# Fitting a nanobody to ribosomal protein uS8

The binder covers a patch of Flavobacterium psychrophilum small ribosomal subunit protein uS8 formed by two helices and the neighboring strands and loops. Charged side chains sit there among exposed hydrophobic ones.

Target sequence: MYTDPIADYLTRVRNAAKANHKVVEIPASNMKKEITKILFDQGYILSYKFEDNAVQGSIKIALKYDKVTKESVIRDIQRISKPGLRKYSGSSTIPRILNGLGIAIVSTSKGLMTGKLAKQLNVGGEVICYVY

Starting nanobody: EVQLVESGGGLVQAGGSLRLSCAASGFTSSIYYTYWYRQAPGKEREWVAAISLSGMIYYADSVKGRFTISRDNSKNTVYLQMNSLKPEDTAVYYCNVLTRDYYGDSYDYWGQGTQVTVSS

Co-folded model of the target and the binder:
């Protein structure tokens, strides 16, 4: 039983990447699916699949590793806004992660997106996580 | 080697519809965002809609509910269906794509623009 399903998702992805697993499977939710799509769009994961089942469905993620160094493309993921301690940022104050080498994922009135896109669209929102 | 070809602009009466197309060719890098922007005379270019590689879609408030962005991967083409057009939608519409190269660097490419004129 989890009090923060998004933190659980991020922890499972991070742990699987550090353990050099090829695939990680996680119980689905709409927000988890959107985070997965953003990770794919940003080049952090190789591919993904959403599988229906009788209750919740699942997300299968094929993790991505550098062909030369064999290191995980995902170096770290940090949960930022949590139940009981929400973190918000305006469009102009969304931080640049590692001088632009990482991303922030932000939940906005226009949907879940990267901090870079939120700035381009002039929206602020809840900072969900950073990915490096 | 890289081309973005926009089409579908024209003159239309208020309340009418147009469909813009942005055909991409010659790209060897992945296109991870395609945007539509527009620029009215004397104004700054403004964002209209976006679609990501995975199919996430976003709209500016001024067009939400009237415009629909979509993609046909078989034709490598992104569309902007514009319904219930208003004179305020009069602008040059630009297609913009963001790619990522082998080294992970991002680049943007712009089409030439297509004129949309909405008469009252």
């Amino acid at each position: 039983m989890y009090t923060d399903p998004i933190a659980d998702y991020l922890t499972r992805v991070r742990n699987a990447a550090k353990a050099n697993h090829k695939v990680v499977e996680i119980p689905a939710s709409n927000m988890k699916k959107e985070i997965t799509k953003i990770l794919f769009d940003q080049g952090y994961i190789l591919s993904y699949k959403f599988e229906d089942n009788a209750v919740q469905g699942s997300i299968k993620i094929a993790l991505k590793y550098d062909k030369v160094t064999k290191e995980s493309v995902i170096r770290d993921i940090q949960r930022i806004s949590k139940p009981g301690l929400r973190k918000y940022s305006g469009s102009s104050t969304i931080p640049r992660i590692l001088n632009g080498l990482g991303i922030a994922i932000v939940s906005t009135s226009k949907g879940l997106m990267t901090g870079k896109l939120a700035k381009q669209l002039n929206v602020g929102g809840e900072v969900i996580c950073y990915v490096y | 080697e890289v081309q973005l070809v926009e089409s579908g602009g024209g003159l239309v009466q208020a309340g009418g519809s147009l469909r813009l197309s942005c055909a991409a060719s010659g790209f060897t890098s992945s296109i991870y965002y395609t945007y539509w922007y527009r620029q009215a005379p004397g104004k700054e270019r403004e964002w209209v809609a976006a679609i990501s590689l995975s199919g996430m879609i976003y709209y500016a408030d001024s067009v939400k509910g009237r415009f629909t962005i979509s993609r046909d991967n078989s034709k490598n083409t992104v569309y902007l269906q514009m319904n219930s057009l208003k004179p305020e939608d009069t602008a040059v519409y630009y297609c913009n794509v963001l790619t990522r190269d082998y080294y992970g660097d991002s680049y943007d490419y712009w089409g030439q623009g297509t004129q949309v004129t909405v008469s009252s």

Nothing here is measured: all structures and binding effects are computed predictions. Numbering is sequential along each chain, not an antibody scheme, and every substitution is in the binder.

At the start, the binder's CDR2 meets target K37, F40 and D41, its CDR1 meets target L117 and Q120, and its framework reaches target K110. This design is the first lead.

## Round 1

With L98A, predicted binding comes out stronger than for the current lead. Neither side chain at this CDR3 position steadily touches the target, but binder Y32 now packs against target Q42. The benefit may be indirect, through how the loops settle. L98A is kept.

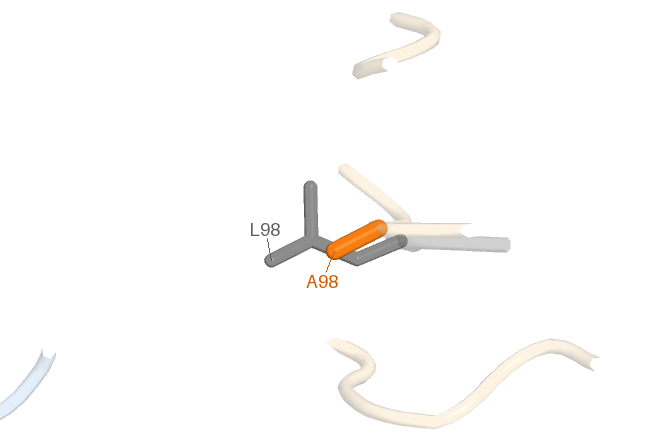
L98A, with no target residue near enough to draw; close-ups show old side chains in gray, new ones in orange and target residues in blue. Dashes in these pictures mark polar contacts in a single prediction; the text goes by what most predictions agree on, which may be fewer bonds.

## Round 2

With Y33N/Y35T/S54D, the binder is expected to bind far less avidly, and it is not carried forward. No reliable pose emerges. In the lead, both CDR1 tyrosines cover target L117, while binder S54 hydrogen-bonds to target D41. Aspartate there would plausibly repel D41, though the three changes cannot be separated.

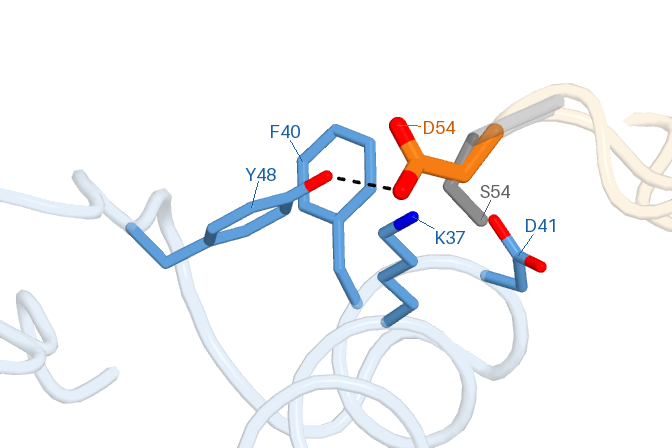
S54D near target K37, F40 and D41.

## Round 3

The Y35L/Y102F/G104F variant is predicted to bind more strongly than the current lead. Binder L35 keeps contact with target L117 but gives up the hydrogen bond to Q120. In CDR3, F102 grazes target D66, and F104 lies against target G43, Y44 and V73, where glycine made no steady contact. Binder Y32 also gains a hydrogen bond to target K116. Burying the new ring is an attractive explanation, but it is not tested alone. All three are kept.

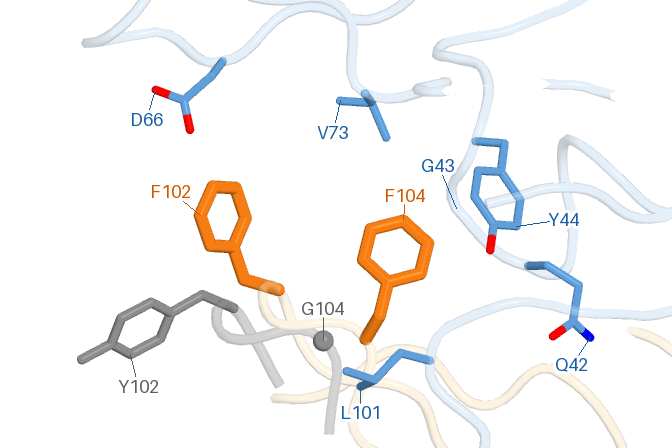
G104F and Y102F near target G43, Y44, D66 and V73.

## Round 4

When Y32R/Y58Q/F104Y is introduced, the modelled complex is much weaker, so the lead stands. Binder R32 bonds to the backbone of target D41 and Q42 instead of to K116. In CDR2, Q58 loses the tyrosine's contacts with target L112, L117 and L121. Binder Y104 leaves the phenylalanine's site for target G100, perhaps because a hydroxyl is awkward to bury there.

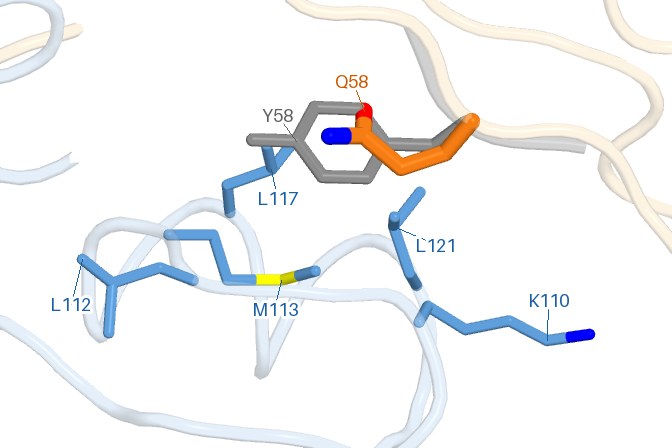
Y58Q near target K110, M113, L117 and L121.

## Round 5

The L35Y/S52T/M56S/D105R variant is expected to bind far less tightly than the current lead and is dropped. Binder Y35 regains its bond to target Q120, T52 keeps serine's bond to target D41, and position 105 still only brushes target L101. Binder S56 gives up most of methionine's packing on target E34, K37 and I38, while binder W47 and Y58 stop packing on target K110. No single cause stands out.

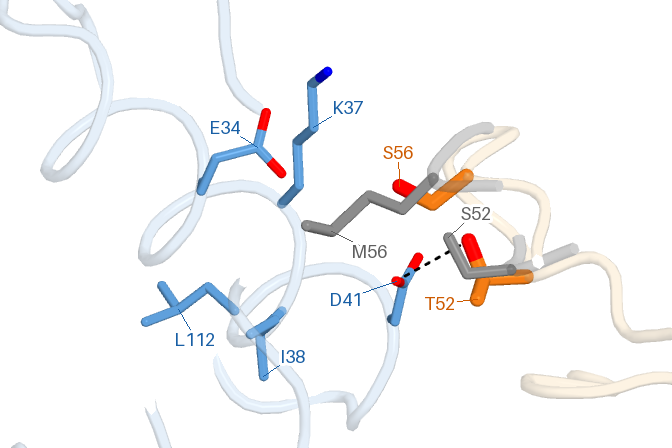
M56S and S52T near target E34, K37, I38 and D41.

## Round 6

With Y33R/S54W/Y59E, computed binding comes out far weaker, and the lead is unchanged. The variant has no trustworthy pose. In the lead, binder Y33 contacts target T114 and L117, and the Y59 backbone bonds to target K110. Tryptophan at 54 removes a hydroxyl that bonds to target D41 and may also crowd that helix.

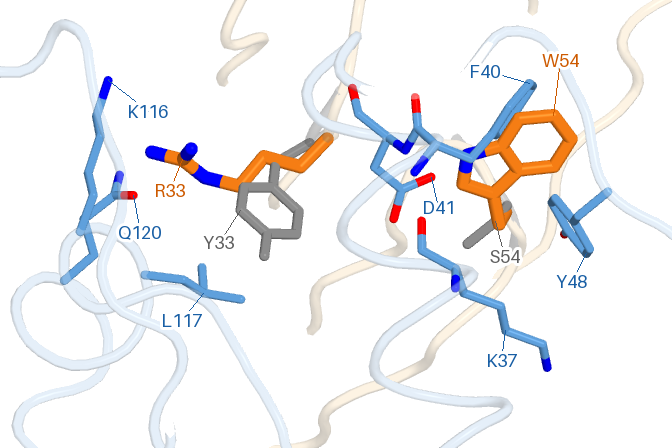
S54W and Y33R laid onto the earlier pose, near target K37, D41, K116 and L117.

## Round 7

With Y33I/S52T/M56T/D105S, the binder is predicted to bind more avidly. Binder I33 keeps hydrophobic contact with target L117 while losing T114, and T52 preserves the bond to target D41. Binder T56 only skims target E34 and K37, so methionine's packing looks dispensable. Position 105 still brushes target L101, but nearby, binder S106 gains a bond to target K116 and F102 settles against target D66. The four share the credit and form the new lead.

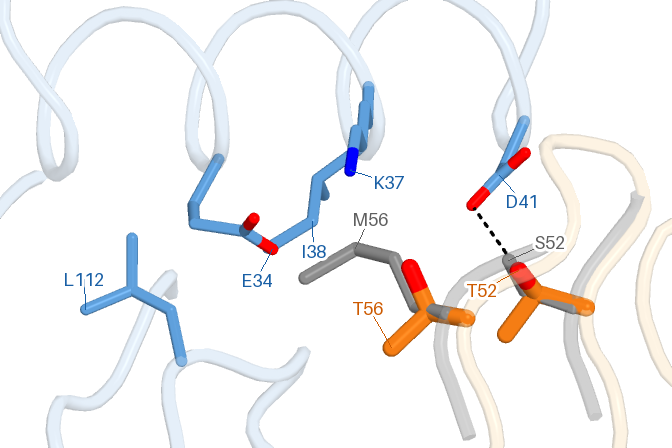
M56T and S52T near target E34, K37, I38 and D41.

## Round 8

The Y32F/T56A/N96S/S105N variant seems, by prediction, to bind less strongly than the current lead and is set aside. Binder F32 still rests on target D41 and Q42 but has no hydroxyl for K116. Binder A56 and S96 lose faint contacts, and N105 behaves like serine. These small changes do not clearly explain the decline.

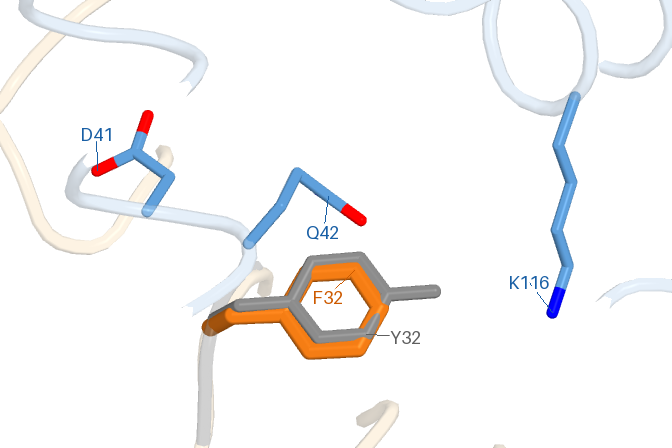
Y32F near target D41, Q42 and K116.

## Round 9

When L35Y/T56S/F104L is introduced, the predicted complex is much weaker, and the lead stays. Binder Y35 again bonds to target Q120, and S56 stays peripheral. Binder L104 occupies the phenylalanine's site but misses target L101, and binder R100 loses its bonds to the backbone of target G100 and L101. A smaller side chain may support CDR3 less well, although Y35 and S56 also appeared together in round 5.

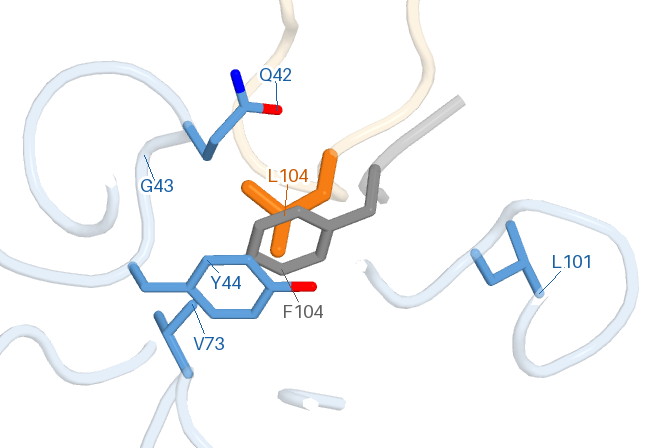
F104L near target G43, Y44, V73 and L101.

## Round 10

The Y32W/L35F/D108Y variant is computed to bind less tightly than the current lead and is not kept. Binder W32 loses the hydrogen bond to target K116, Y108 trades a salt bridge with that lysine for a hydrogen bond and packing, and F35 leans on target L117. Binder R100 and F104 both lose touch with target L101, suggesting that the added bulk disturbs CDR3.

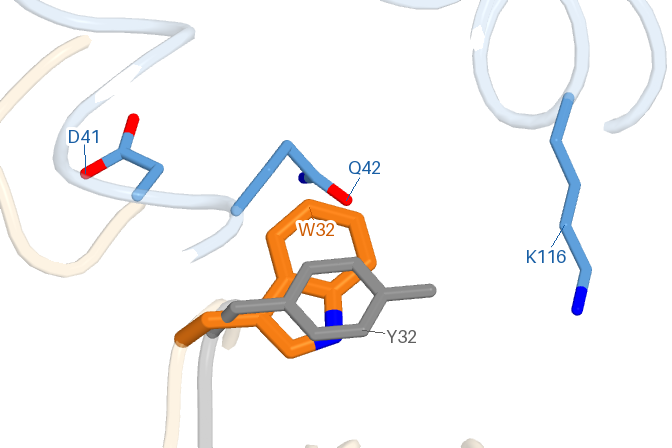
Y32W near target D41, Q42 and K116.

## Round 11

With Y58L, predicted binding comes out about equal to the current lead, which stays. Leucine retains only target K110, giving up M113, L117, L121 and the bond to the L112 backbone. Those contacts apparently matter less than their extent suggests.

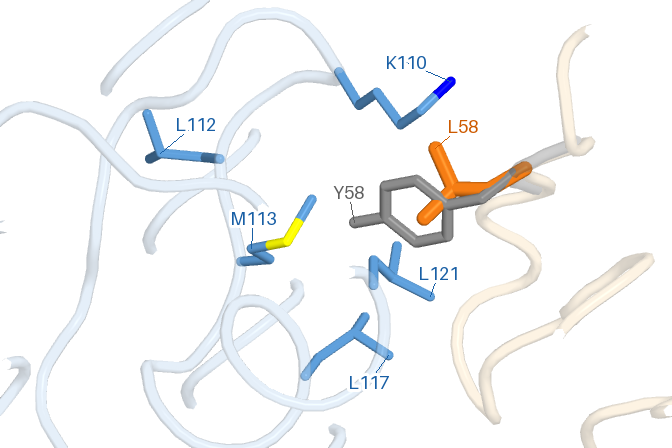
Y58L near target K110, L112, M113, L117 and L121.

## Round 12

With L35E/T56I/F102Y/Y103V, the binder is expected to bind far less avidly, so it is dropped. The pose shifts. Binder E35 pairs with target K116 and Q120, and Y102 reaches target E71 and S72, while I56 and V103 make little or no contact. Binder I33 comes off target L117, and W47 off target K110. The new polar contacts seem not to repay the displacement.

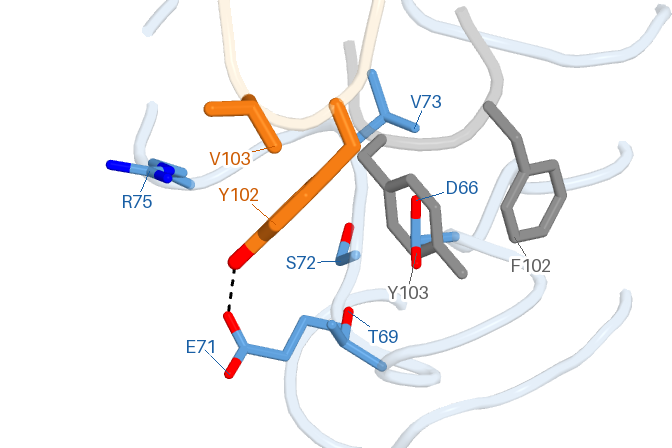
F102Y and Y103V near target D66, E71 and S72, with the old binder laid onto the new pose.

## Round 13

The Y32R/N96D/F102R variant appears in the model to bind less strongly than the current lead, which remains. Binder R32 bonds to target Q42 instead of K116, and D96 only grazes target Q120, as asparagine did. Binder R102 loses the ring's contact with target D66 and forms no salt bridge despite the opposite charges.

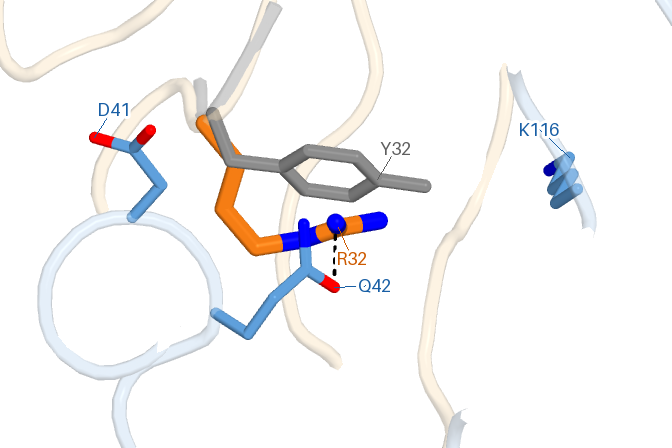
Y32R near target D41, Q42 and K116.

## Round 14

When D108S is introduced, the modelled complex is essentially no different, and the lead keeps aspartate. The salt bridge to target K116 disappears, along with that lysine's bonds to binder Y32 and S106. Water may compensate for these polar contacts.

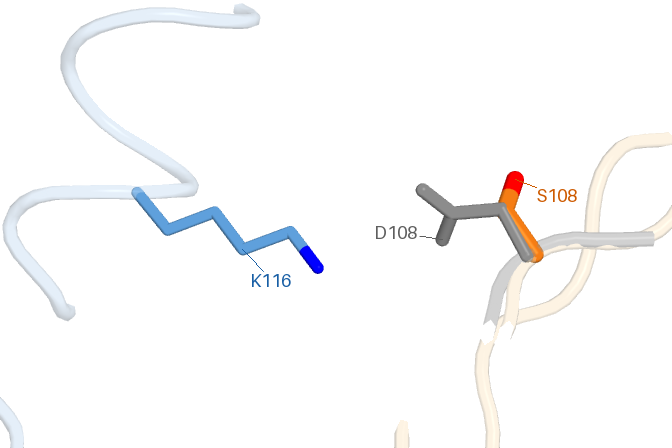
D108S near target K116.

## Round 15

The Y58F variant is predicted to bind about as tightly as the current lead and does not replace it. The ring keeps its packing on target K110, M113, L117 and L121. It loses just the bond to the L112 backbone, so the hydroxyl looks optional.

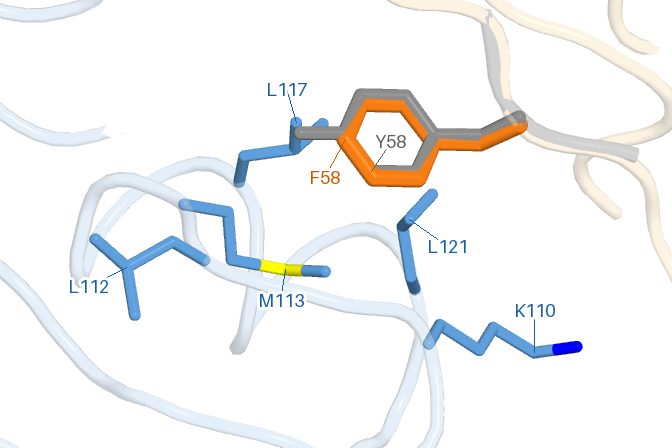
Y58F near target K110, L112, M113, L117 and L121.

## Round 16

With R100K, computed binding comes out about level with the current lead, so arginine stays. Lysine packs against and hydrogen-bonds to target Q42 but lacks arginine's bonds to the G100 and L101 backbone. Losing those bonds is therefore unlikely by itself to explain rounds 9 and 10.

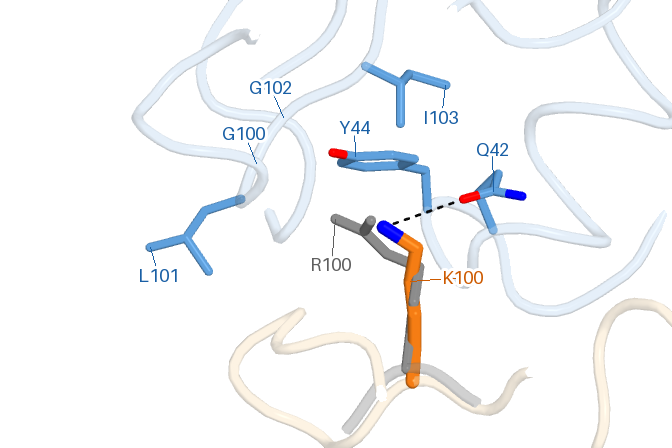
R100K near target Q42, G100 and L101.

## Round 17

With Y32S, the binder is expected to bind much as before, and the lead is retained. Serine scarcely reaches target D41 and Q42 and makes no bond to K116, while binder R100 gains one to target Y44. The earlier declines involving position 32 thus probably reflect the replacement side chains or accompanying substitutions more than the missing tyrosine.

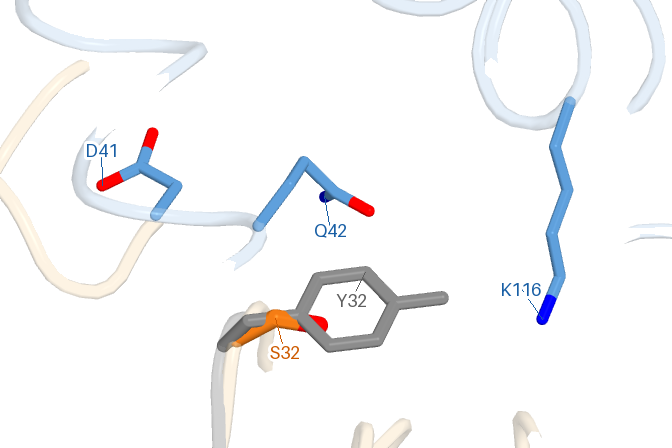
Y32S near target D41, Q42 and K116.

## What this target wants

The best design is the round 7 lead, carrying Y33I/Y35L/S52T/M56T/L98A/Y102F/G104F/D105S. It is predicted to bind far better than the start, with a confidently modelled interface.

Final sequence: EVQLVESGGGLVQAGGSLRLSCAASGFTSSIYITLWYRQAPGKEREWVAAITLSGTIYYADSVKGRFTISRDNSKNTVYLQMNSLKPEDTAVYYCNVATRDFYFSSYDYWGQGTQVTVSS

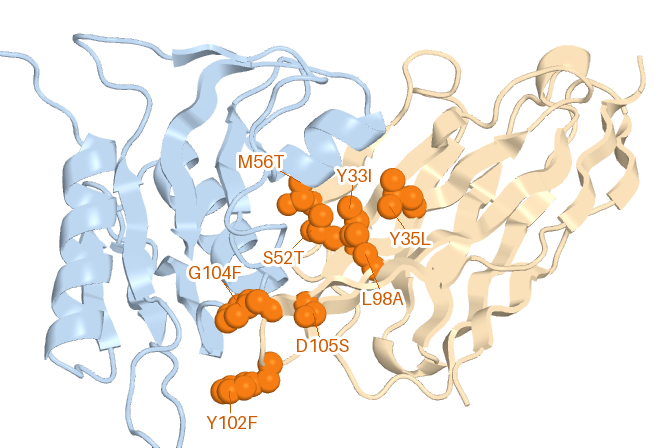
The final complex, with the target pale blue, the binder pale orange and side chains that differ from the start as orange spheres.

The predictions favor small hydroxyl side chains at binder 52 and 54 facing target D41, and hydrophobic ones at 33 and 35 near target L117. In CDR3 they favor alanine at 98, phenylalanine at 102 against target D66, and phenylalanine at 104 over target G43, Y44, V73 and L101. Binder W47, Y59 and D61 hold target K110, and L53 covers target F40, though none is varied alone.

Binder positions 32, 58, 100 and 108 make visible contacts, yet each tolerates a single substitution with little predicted change.

The predictions disfavor acidic or bulky residues at 54, polar replacements at 33, aromatic or acidic replacements for L35, and tyrosine or leucine at 104. Those warnings all come from combined substitutions, so each remains an inference.